# Side-chain replacements in a minibinder against a Bremerella DUF4259 protein

The target is a DUF4259 domain-containing protein from Bremerella. Its binding site is a largely helical surface of nonpolar and polar side chains, bordered by aromatic loop residues. All structures and outcomes here are computed, not measured, so the predicted effects on binding may be mistaken.

Target sequence: MGSWGFGNFQNDAALDYVEGIADQVRSQLVHPDEIEDLLMLMAQVDMLRVLVEHCNARPPEEAELIALRDACLEIFDEEKEEFYSTPEDAAERRDIIAKTFCRFLKVRKDWD

Starting binder sequence: MTLAEVVEMMKEALDNGDAEEAEYALLELLMMLSNPEEDWTDRERADFLEAAEFFHENIDEVIELIREHREEEERAAS

A model of the two together, with the target as the first chain:
Amino acid sequence: MGSWGFGNFQNDAALDYVEGIADQVRSQLVHPDEIEDLLMLMAQVDMLRVLVEHCNARPPEEAELIALRDACLEIFDEEKEEFYSTPEDAAERRDIIAKTFCRFLKVRKDWD
Amino acid sequence: MTLAEVVEMMKEALDNGDAEEAEYALLELLMMLSNPEEDWTDRERADFLEAAEFFHENIDEVIELIREHREEEERAAS
Repeated sequence: MGSWGFGNFQNDAALDYVEGIADQVRSQLVHPDEIEDLLMLMAQVDMLRVLVEHCNARPPEEAELIALRDACLEIFDEEKEEFYSTPEDAAERRDIIAKTFCRFLKVRKDWD
Repeated sequence: MTLAEVVEMMKEALDNGDAEEAEYALLELLMMLSNPEEDWTDRERADFLEAAEFFHENIDEVIELIREHREEEERAAS
């Protein structure tokens, strides 16, 4: 694998490669309910944020990102009593999810 | 390469401060994580989730290592 880096895209082939990965991730996130595991879904979200923030990939539109956040929080709320024994643990995880999207929205704003 | 092998490569790169190995491992990890399989076995799913947790916990450090190395190369080239 050649020398490929983040944040400095002077190689057109490297930029095309990153956009291909970002397109794959974006396509997976169009139907978030098809991903069986919220941890998998959140990994996809965080991966896309990294590609946008550090690799100059194109972000989702603000409305799409907000809709995705709402979908993830709804999935979490449906599952939380099954997987978390205390309200404090569930609240901490919910806050992590919300903060992930808060970070992504800021990254998106800066990308514009 | 497997996801577990890529994660181990990344851990070693971080321990050694080896930015080239870290960049290679990161690219492989991004490729593997970007396309989860619909028909994964339980073991493959567990390996994916472990790699995703590692990615989430360590990505800022990995990116900083790569960024510092590129800045050093740019200064040496000027």

The 78-residue binder meets the target through helices 2 and 3 and the loop between them. Each trial is compared with the baseline, the best design so far. Residues belong to the binder unless marked as the target's.

## Trial 1: Glu23 to His, Met31 to Leu, Ser34 to Thr

These helix 2 replacements come out behind in the prediction and are dropped. In the baseline, Glu23 hydrogen-bonds to the backbone of target Gly5, Met31 rests on target Tyr17, and Ser34 grazes the surface around target Gln24. The variant cannot be placed reliably, leaving the cause unresolved.

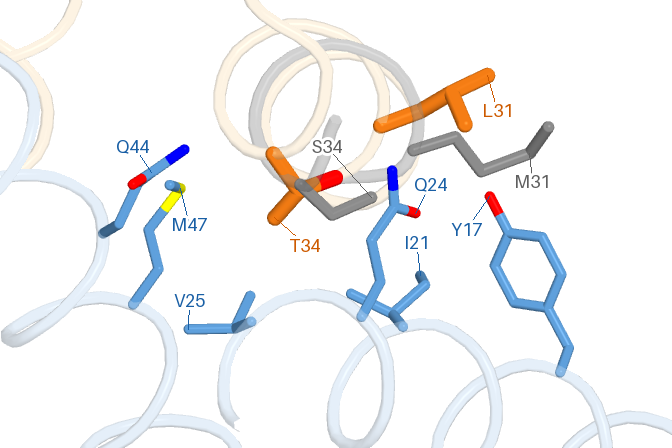
Ser34 to Thr and Met31 to Leu (old side chains gray, new orange) are shown with target Tyr17, Ile21 and Gln24 (blue). Here and below, any dashes link polar atoms that lie close in one sampled model; the text goes by what most predictions agree on, which may be fewer bonds.

## Trial 2: Tyr24 to Ala, Ile63 to Val, Arg70 to Asp

The prediction puts this variant about level with the baseline, which stays. Position 24 has no steady contact either way. Val63 keeps target His54 and adds target Phe6, while Asp70 lies against target Gly5, which arginine only brushed. Pro36 loses target Gln28, possibly offsetting these additions.

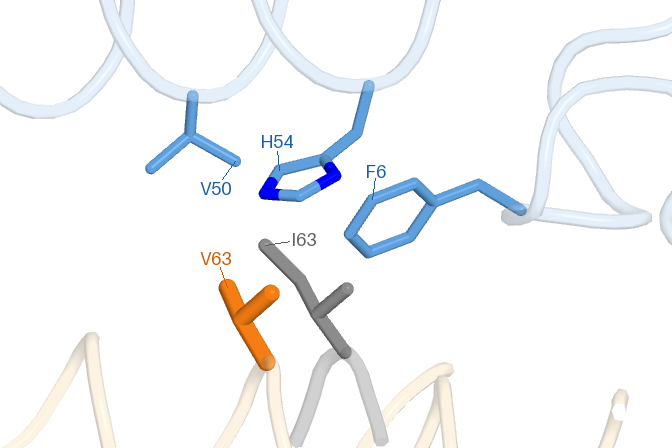
Ile63 to Val appears with target Phe6, Val50 and His54.

## Trial 3: Glu23 to Tyr, Phe48 to Trp, His56 to Val

This set comes out far ahead in the prediction and becomes the baseline. On helix 3, Phe48 packed only against target Met40, whereas Trp48 also covers target Ala43, Gln44 and Met47. Val56 trades histidine's hydrogen bond to target Asp46 for packing against target Asp46, Met47 and Val50. Tyr23 gives up the bond to target Gly5 and meets target Ala14.

The binder also shifts: Leu30 moves from target Met47 to target Val18, Phe55 gains target Leu51, Leu26 leaves target Phe6, and Leu33 loses its backbone bond to target Gln44. Broader nonpolar coverage plausibly explains the gain, though no replacement is tested alone.

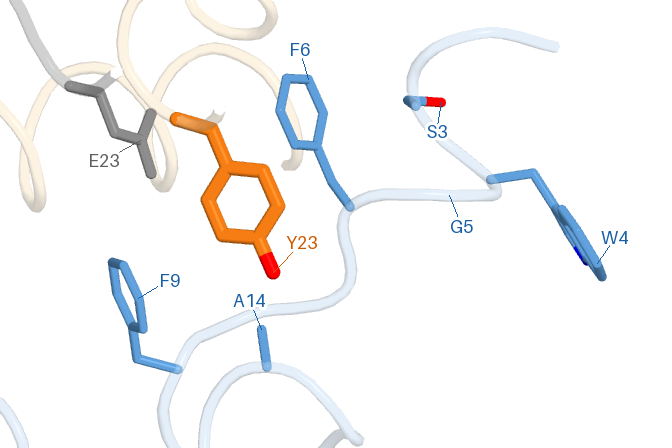
Glu23 to Tyr is shown with target Gly5, Phe6, Phe9 and Ala14.

## Trial 4: Leu26 to Ile, Glu73 to Thr

The pair falls behind in the prediction and is not kept. Unlike leucine, Ile26 on helix 2 reaches target Phe6, while position 73 on helix 3 still has no steady contact. Pro36 regains target Gln28, but Leu30 loses target Val18, which may be the costlier change.

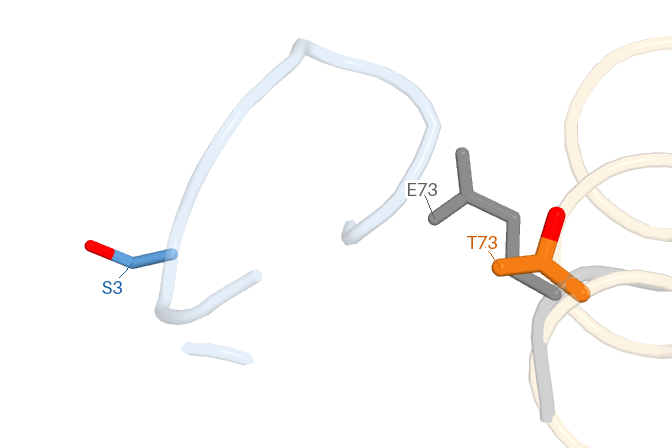
Glu73 to Thr appears with target Ser3.

## Trial 5: Glu20 to Gln, Phe55 to Tyr, Ile63 to Val

This variant comes out far behind in the prediction and is discarded. It has no dependable pose. In the baseline, Glu20 and Ile63 only skim the target, whereas Phe55 on helix 3 lies against target Val50 and Leu51. Burying a hydroxyl among those nonpolar groups is a possible cause.

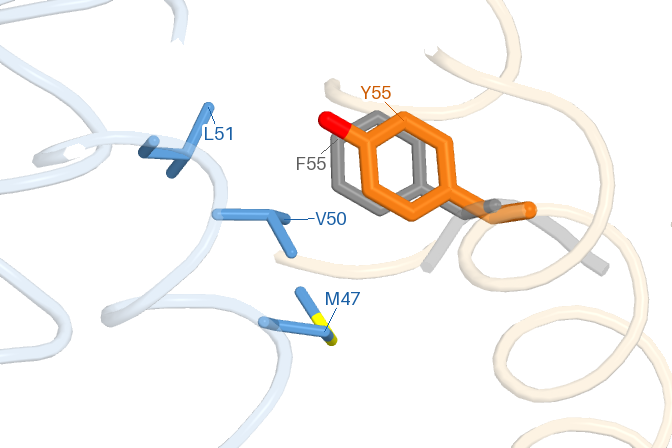
Phe55 to Tyr is laid onto the earlier pose, with target Met47, Val50 and Leu51.

## Trial 6: Leu30 to Glu, Pro36 to His, Leu49 to Tyr

The baseline holds, as these replacements land far behind in the prediction. Leu30 on helix 2 sits among target Val18, Ile21 and Leu51, Leu49 on helix 3 meets target Leu39 and Met40, and loop residue Pro36 makes only light contact. The variant's placement is uncertain, but a carboxylate seems poorly suited to Leu30's oily surroundings.

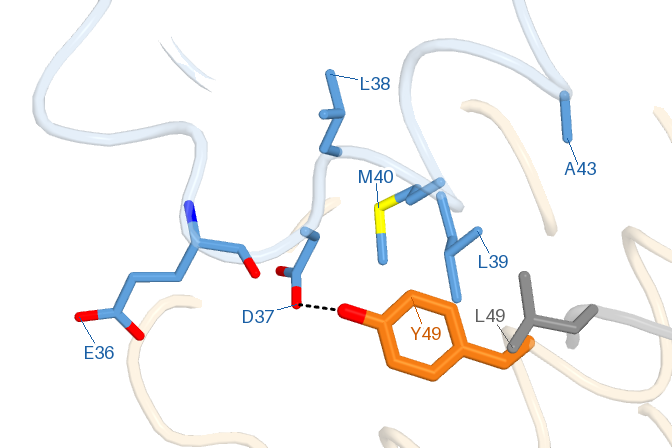
Leu49 to Tyr is shown with target Asp37, Leu39 and Met40.

## Trial 7: Tyr23 to Glu, Ser34 to Ala, Trp48 to Phe

This partial reversion comes out behind in the prediction and is dropped. Phe48 retains only target Met40, Glu23 loses tyrosine's packing against target Ala14, and position 34 stays in glancing contact. The binder shifts, and Leu30 leaves target Val18. The result supports Trp48 or Tyr23 without separating them.

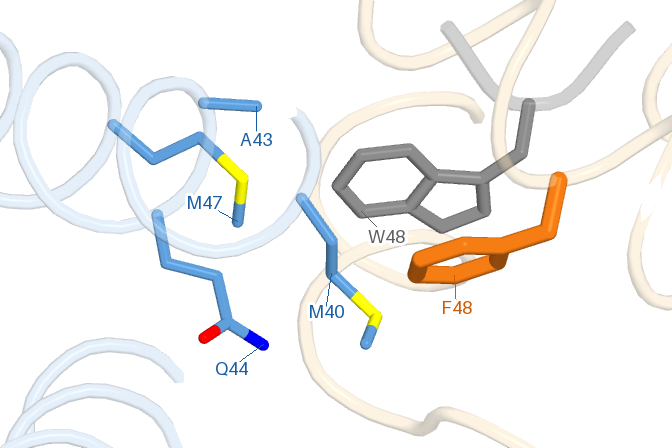
Trp48 to Phe appears with target Met40, Ala43, Gln44 and Met47.

## Trial 8: Leu26 to Phe

Phenylalanine at position 26 comes out ahead in the prediction and is carried forward. Leu26 had no steady partner, while Phe26 reaches target Phe9. The gain belongs to this replacement alone, probably because the larger ring spans the gap to the target's aromatic loop.

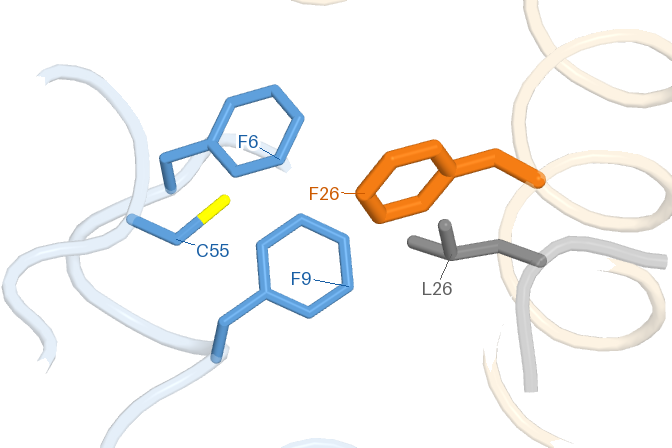
Leu26 to Phe is shown with target Phe6, Phe9 and Cys55.

## Trial 9: Tyr23 to Leu, Tyr24 to Ala, Ile66 to Val

The prediction places these smaller side chains ahead, and all enter the baseline. Tyr23, by now against target Phe9, gives way to a leucine without steady contact, and position 24 remains free. Val66 on helix 3 loses isoleucine's contact with target Phe6 and just brushes target Asn11. Phe26 also leaves target Phe9, and Ile63 loosens from target His54. These contacts do not explain the gain.

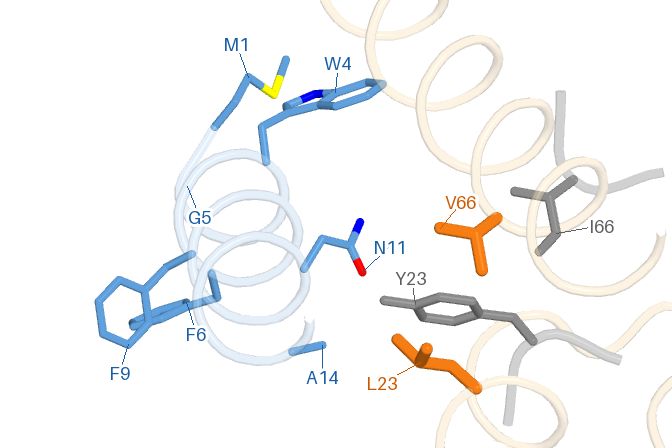
Tyr23 to Leu and Ile66 to Val appear with target Phe6, Phe9, Asn11 and Ala14.

## Trial 10: Leu33 to Arg, Phe55 to Trp, Ala77 to Ser

This set finishes far behind in the prediction and is discarded. No reliable pose emerges. In the baseline, Leu33 on helix 2 rests on target Met47, Phe55 covers target Val50 and Leu51, and Ala77 lacks a steady contact. Charge at position 33 or extra bulk at 55 could disrupt this nonpolar patch.

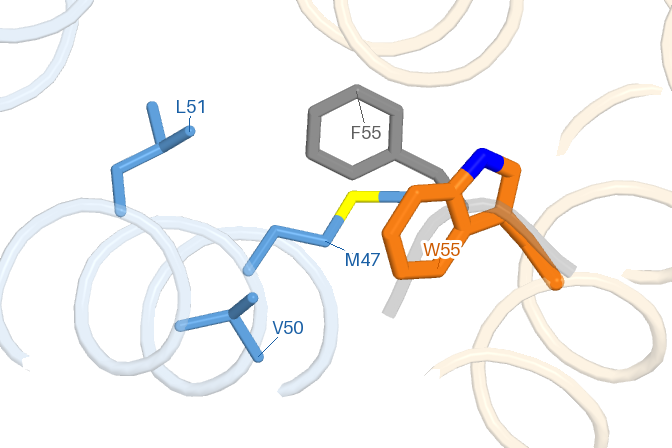
Phe55 to Trp is shown with target Met47, Val50 and Leu51.

## Trial 11: Leu33 to Ile, Ala52 to Trp

Together these come out far behind in the prediction, and neither is kept. The variant cannot be positioned with confidence. Ala52 on helix 3 lightly touches target Ala43 and Met47, perhaps with too little room for an indole ring. Isoleucine's different branching may also disturb position 33's fit against target Met47.

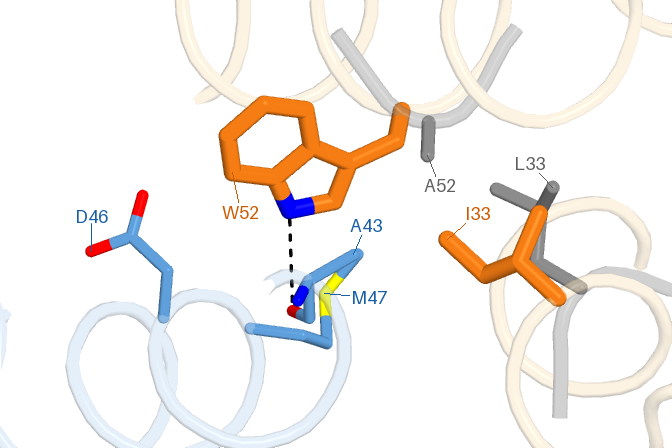
Ala52 to Trp and Leu33 to Ile appear with target Ala43, Asp46 and Met47.

## Trial 12: Leu30 to Met, Leu33 to Ala

The prediction leaves this pair far behind, so the baseline stays. The binder repositions, with Met30 exchanging target Val18 and Ile21 for target Val25, Met47 and Leu48, and Ala33 meeting target Gln44 instead of target Met47. Phe26 takes over target Val50 and Leu51 from Phe55, and Trp48 loses target Gln44. Both new residues are nonpolar, suggesting that shape matters too.

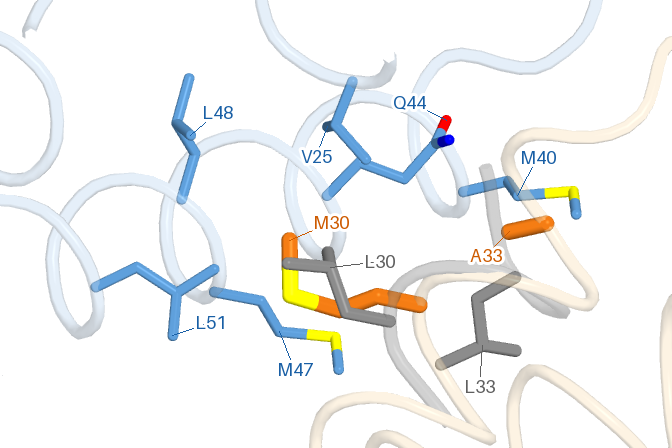
Leu30 to Met and Leu33 to Ala are shown with target Val25, Gln44, Met47 and Leu51, the old binder laid onto the new pose.

## Trial 13: Ser34 to Ala, Ile63 to Val

These replacements come out ahead in the prediction and are both kept. Ser34 only grazed target Gln24, whereas Ala34 forms a backbone hydrogen bond to it, and Met31 gains target Ile21. Position 63 still just skims target His54 and Cys55. Alanine may let helix 2 settle closer, but neither replacement is isolated, and each appeared earlier in sets that brought no gain.

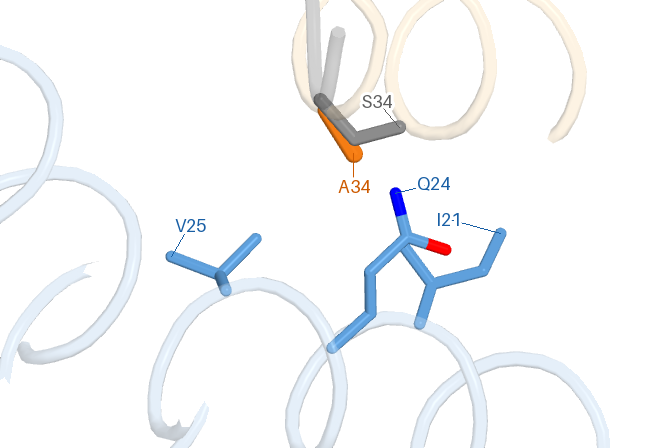
Ser34 to Ala appears with target Ile21, Gln24 and Val25.

## Trial 14: Ala52 to Arg

Arginine at position 52 puts the design far behind in the prediction and is dropped. This change alone leaves no trustworthy pose. Along with the tryptophan variant, it suggests that the space beside target Ala43 and Met47 suits only a small side chain.

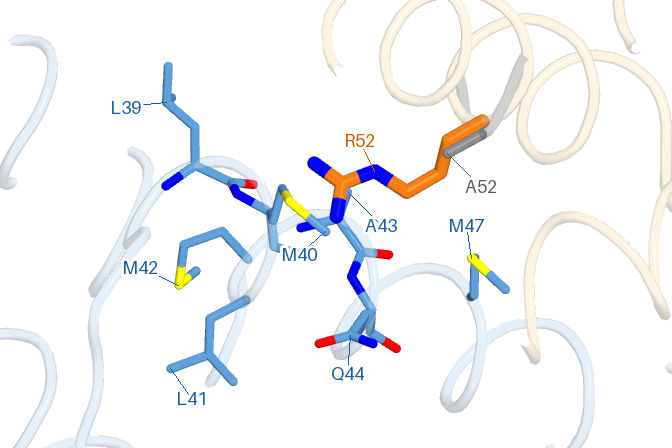
Ala52 to Arg is laid onto the earlier pose, with target Met40, Ala43, Gln44 and Met47.

## Trial 15: Leu30 to Glu, Arg45 to Gln, Asp60 to Ser

This combination comes out far behind in the prediction and is not retained. Its pose is unresolved. On helix 3, glutamine cannot keep Arg45's salt bridge to target Asp37, while Asp60 only brushed target His54. As in trial 6, a charge facing target Val18, Ile21 and Leu51 is a likely liability.

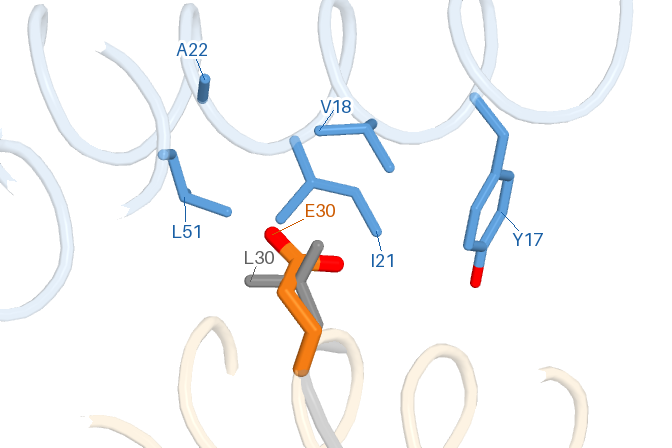
Leu30 to Glu is laid onto the earlier pose, with target Val18, Ile21 and Leu51.

## Trial 16: Leu27 to Phe, Asn35 to Gln

The pair ends far behind in the prediction and is discarded. Phe27 on helix 2 keeps leucine's contact with target Tyr17 and adds target Phe9 and Val18, while Asp60 and Val63 engage target His54. However, Leu30 loses target Val18, Met31 loses target Ile21, and the hydrogen bonds from Ala34 and loop position 35 to target Gln24 disappear. Either larger side chain may unseat helix 2.

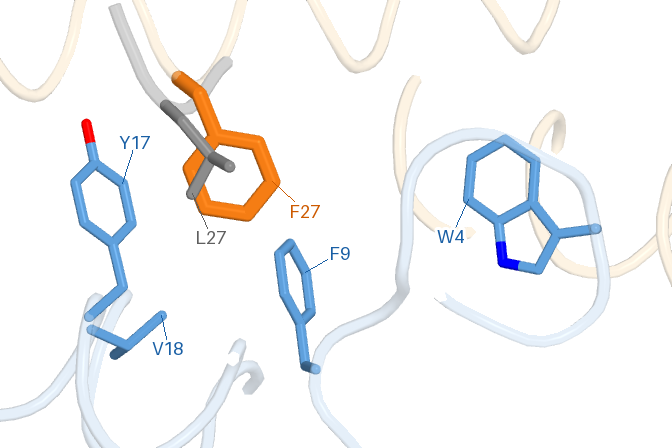
Leu27 to Phe is shown with target Trp4, Phe9, Tyr17 and Val18.

## The final design

The best design is that of trial 13, which comes out far ahead of the start in the prediction and has a confidently modelled interface. It carries Leu23, Ala24, Phe26, Ala34, Trp48, Val56, Val63 and Val66.

Final binder sequence: MTLAEVVEMMKEALDNGDAEEALAAFLELLMMLANPEEDWTDRERADWLEAAEFFVENIDEVVELVREHREEEERAAS

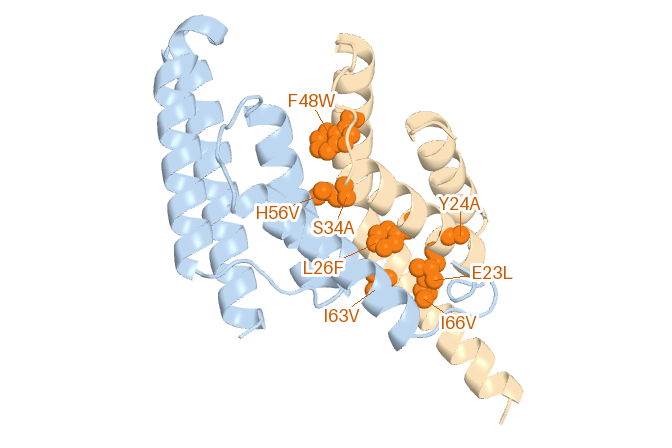
The final complex shows the target in pale blue, the binder in pale orange and side chains that differ from the start as orange spheres.

## What this target wants from a binder

The predictions favor a closely fitted nonpolar face. On helix 2, Leu27, Leu30, Met31 and Leu33 cover target Tyr17, Val18, Ile21, Met47 and Leu51. On helix 3, a broad aromatic at 48, phenylalanine at 55 and aliphatic residues at 49, 56 and 59 follow the target helix from Leu39 to Cys55. Leu23, Ala24 and Val66 meet target Phe6 or Phe9 in the final model, though these loop contacts vary; Phe26 is favored over leucine, but its contact does not persist.

At the rim, the favored design pairs Arg45 with target Asp37, and Asn35 and the Ala34 backbone with target Gln24.

The clearest thing to avoid is arginine at 52, where a small residue appears necessary. With less certainty, because the replacements came in groups, the predictions also disfavor charge or altered shape at 30 and 33, tyrosine or tryptophan at 55, and enlarging 27 and 35 together.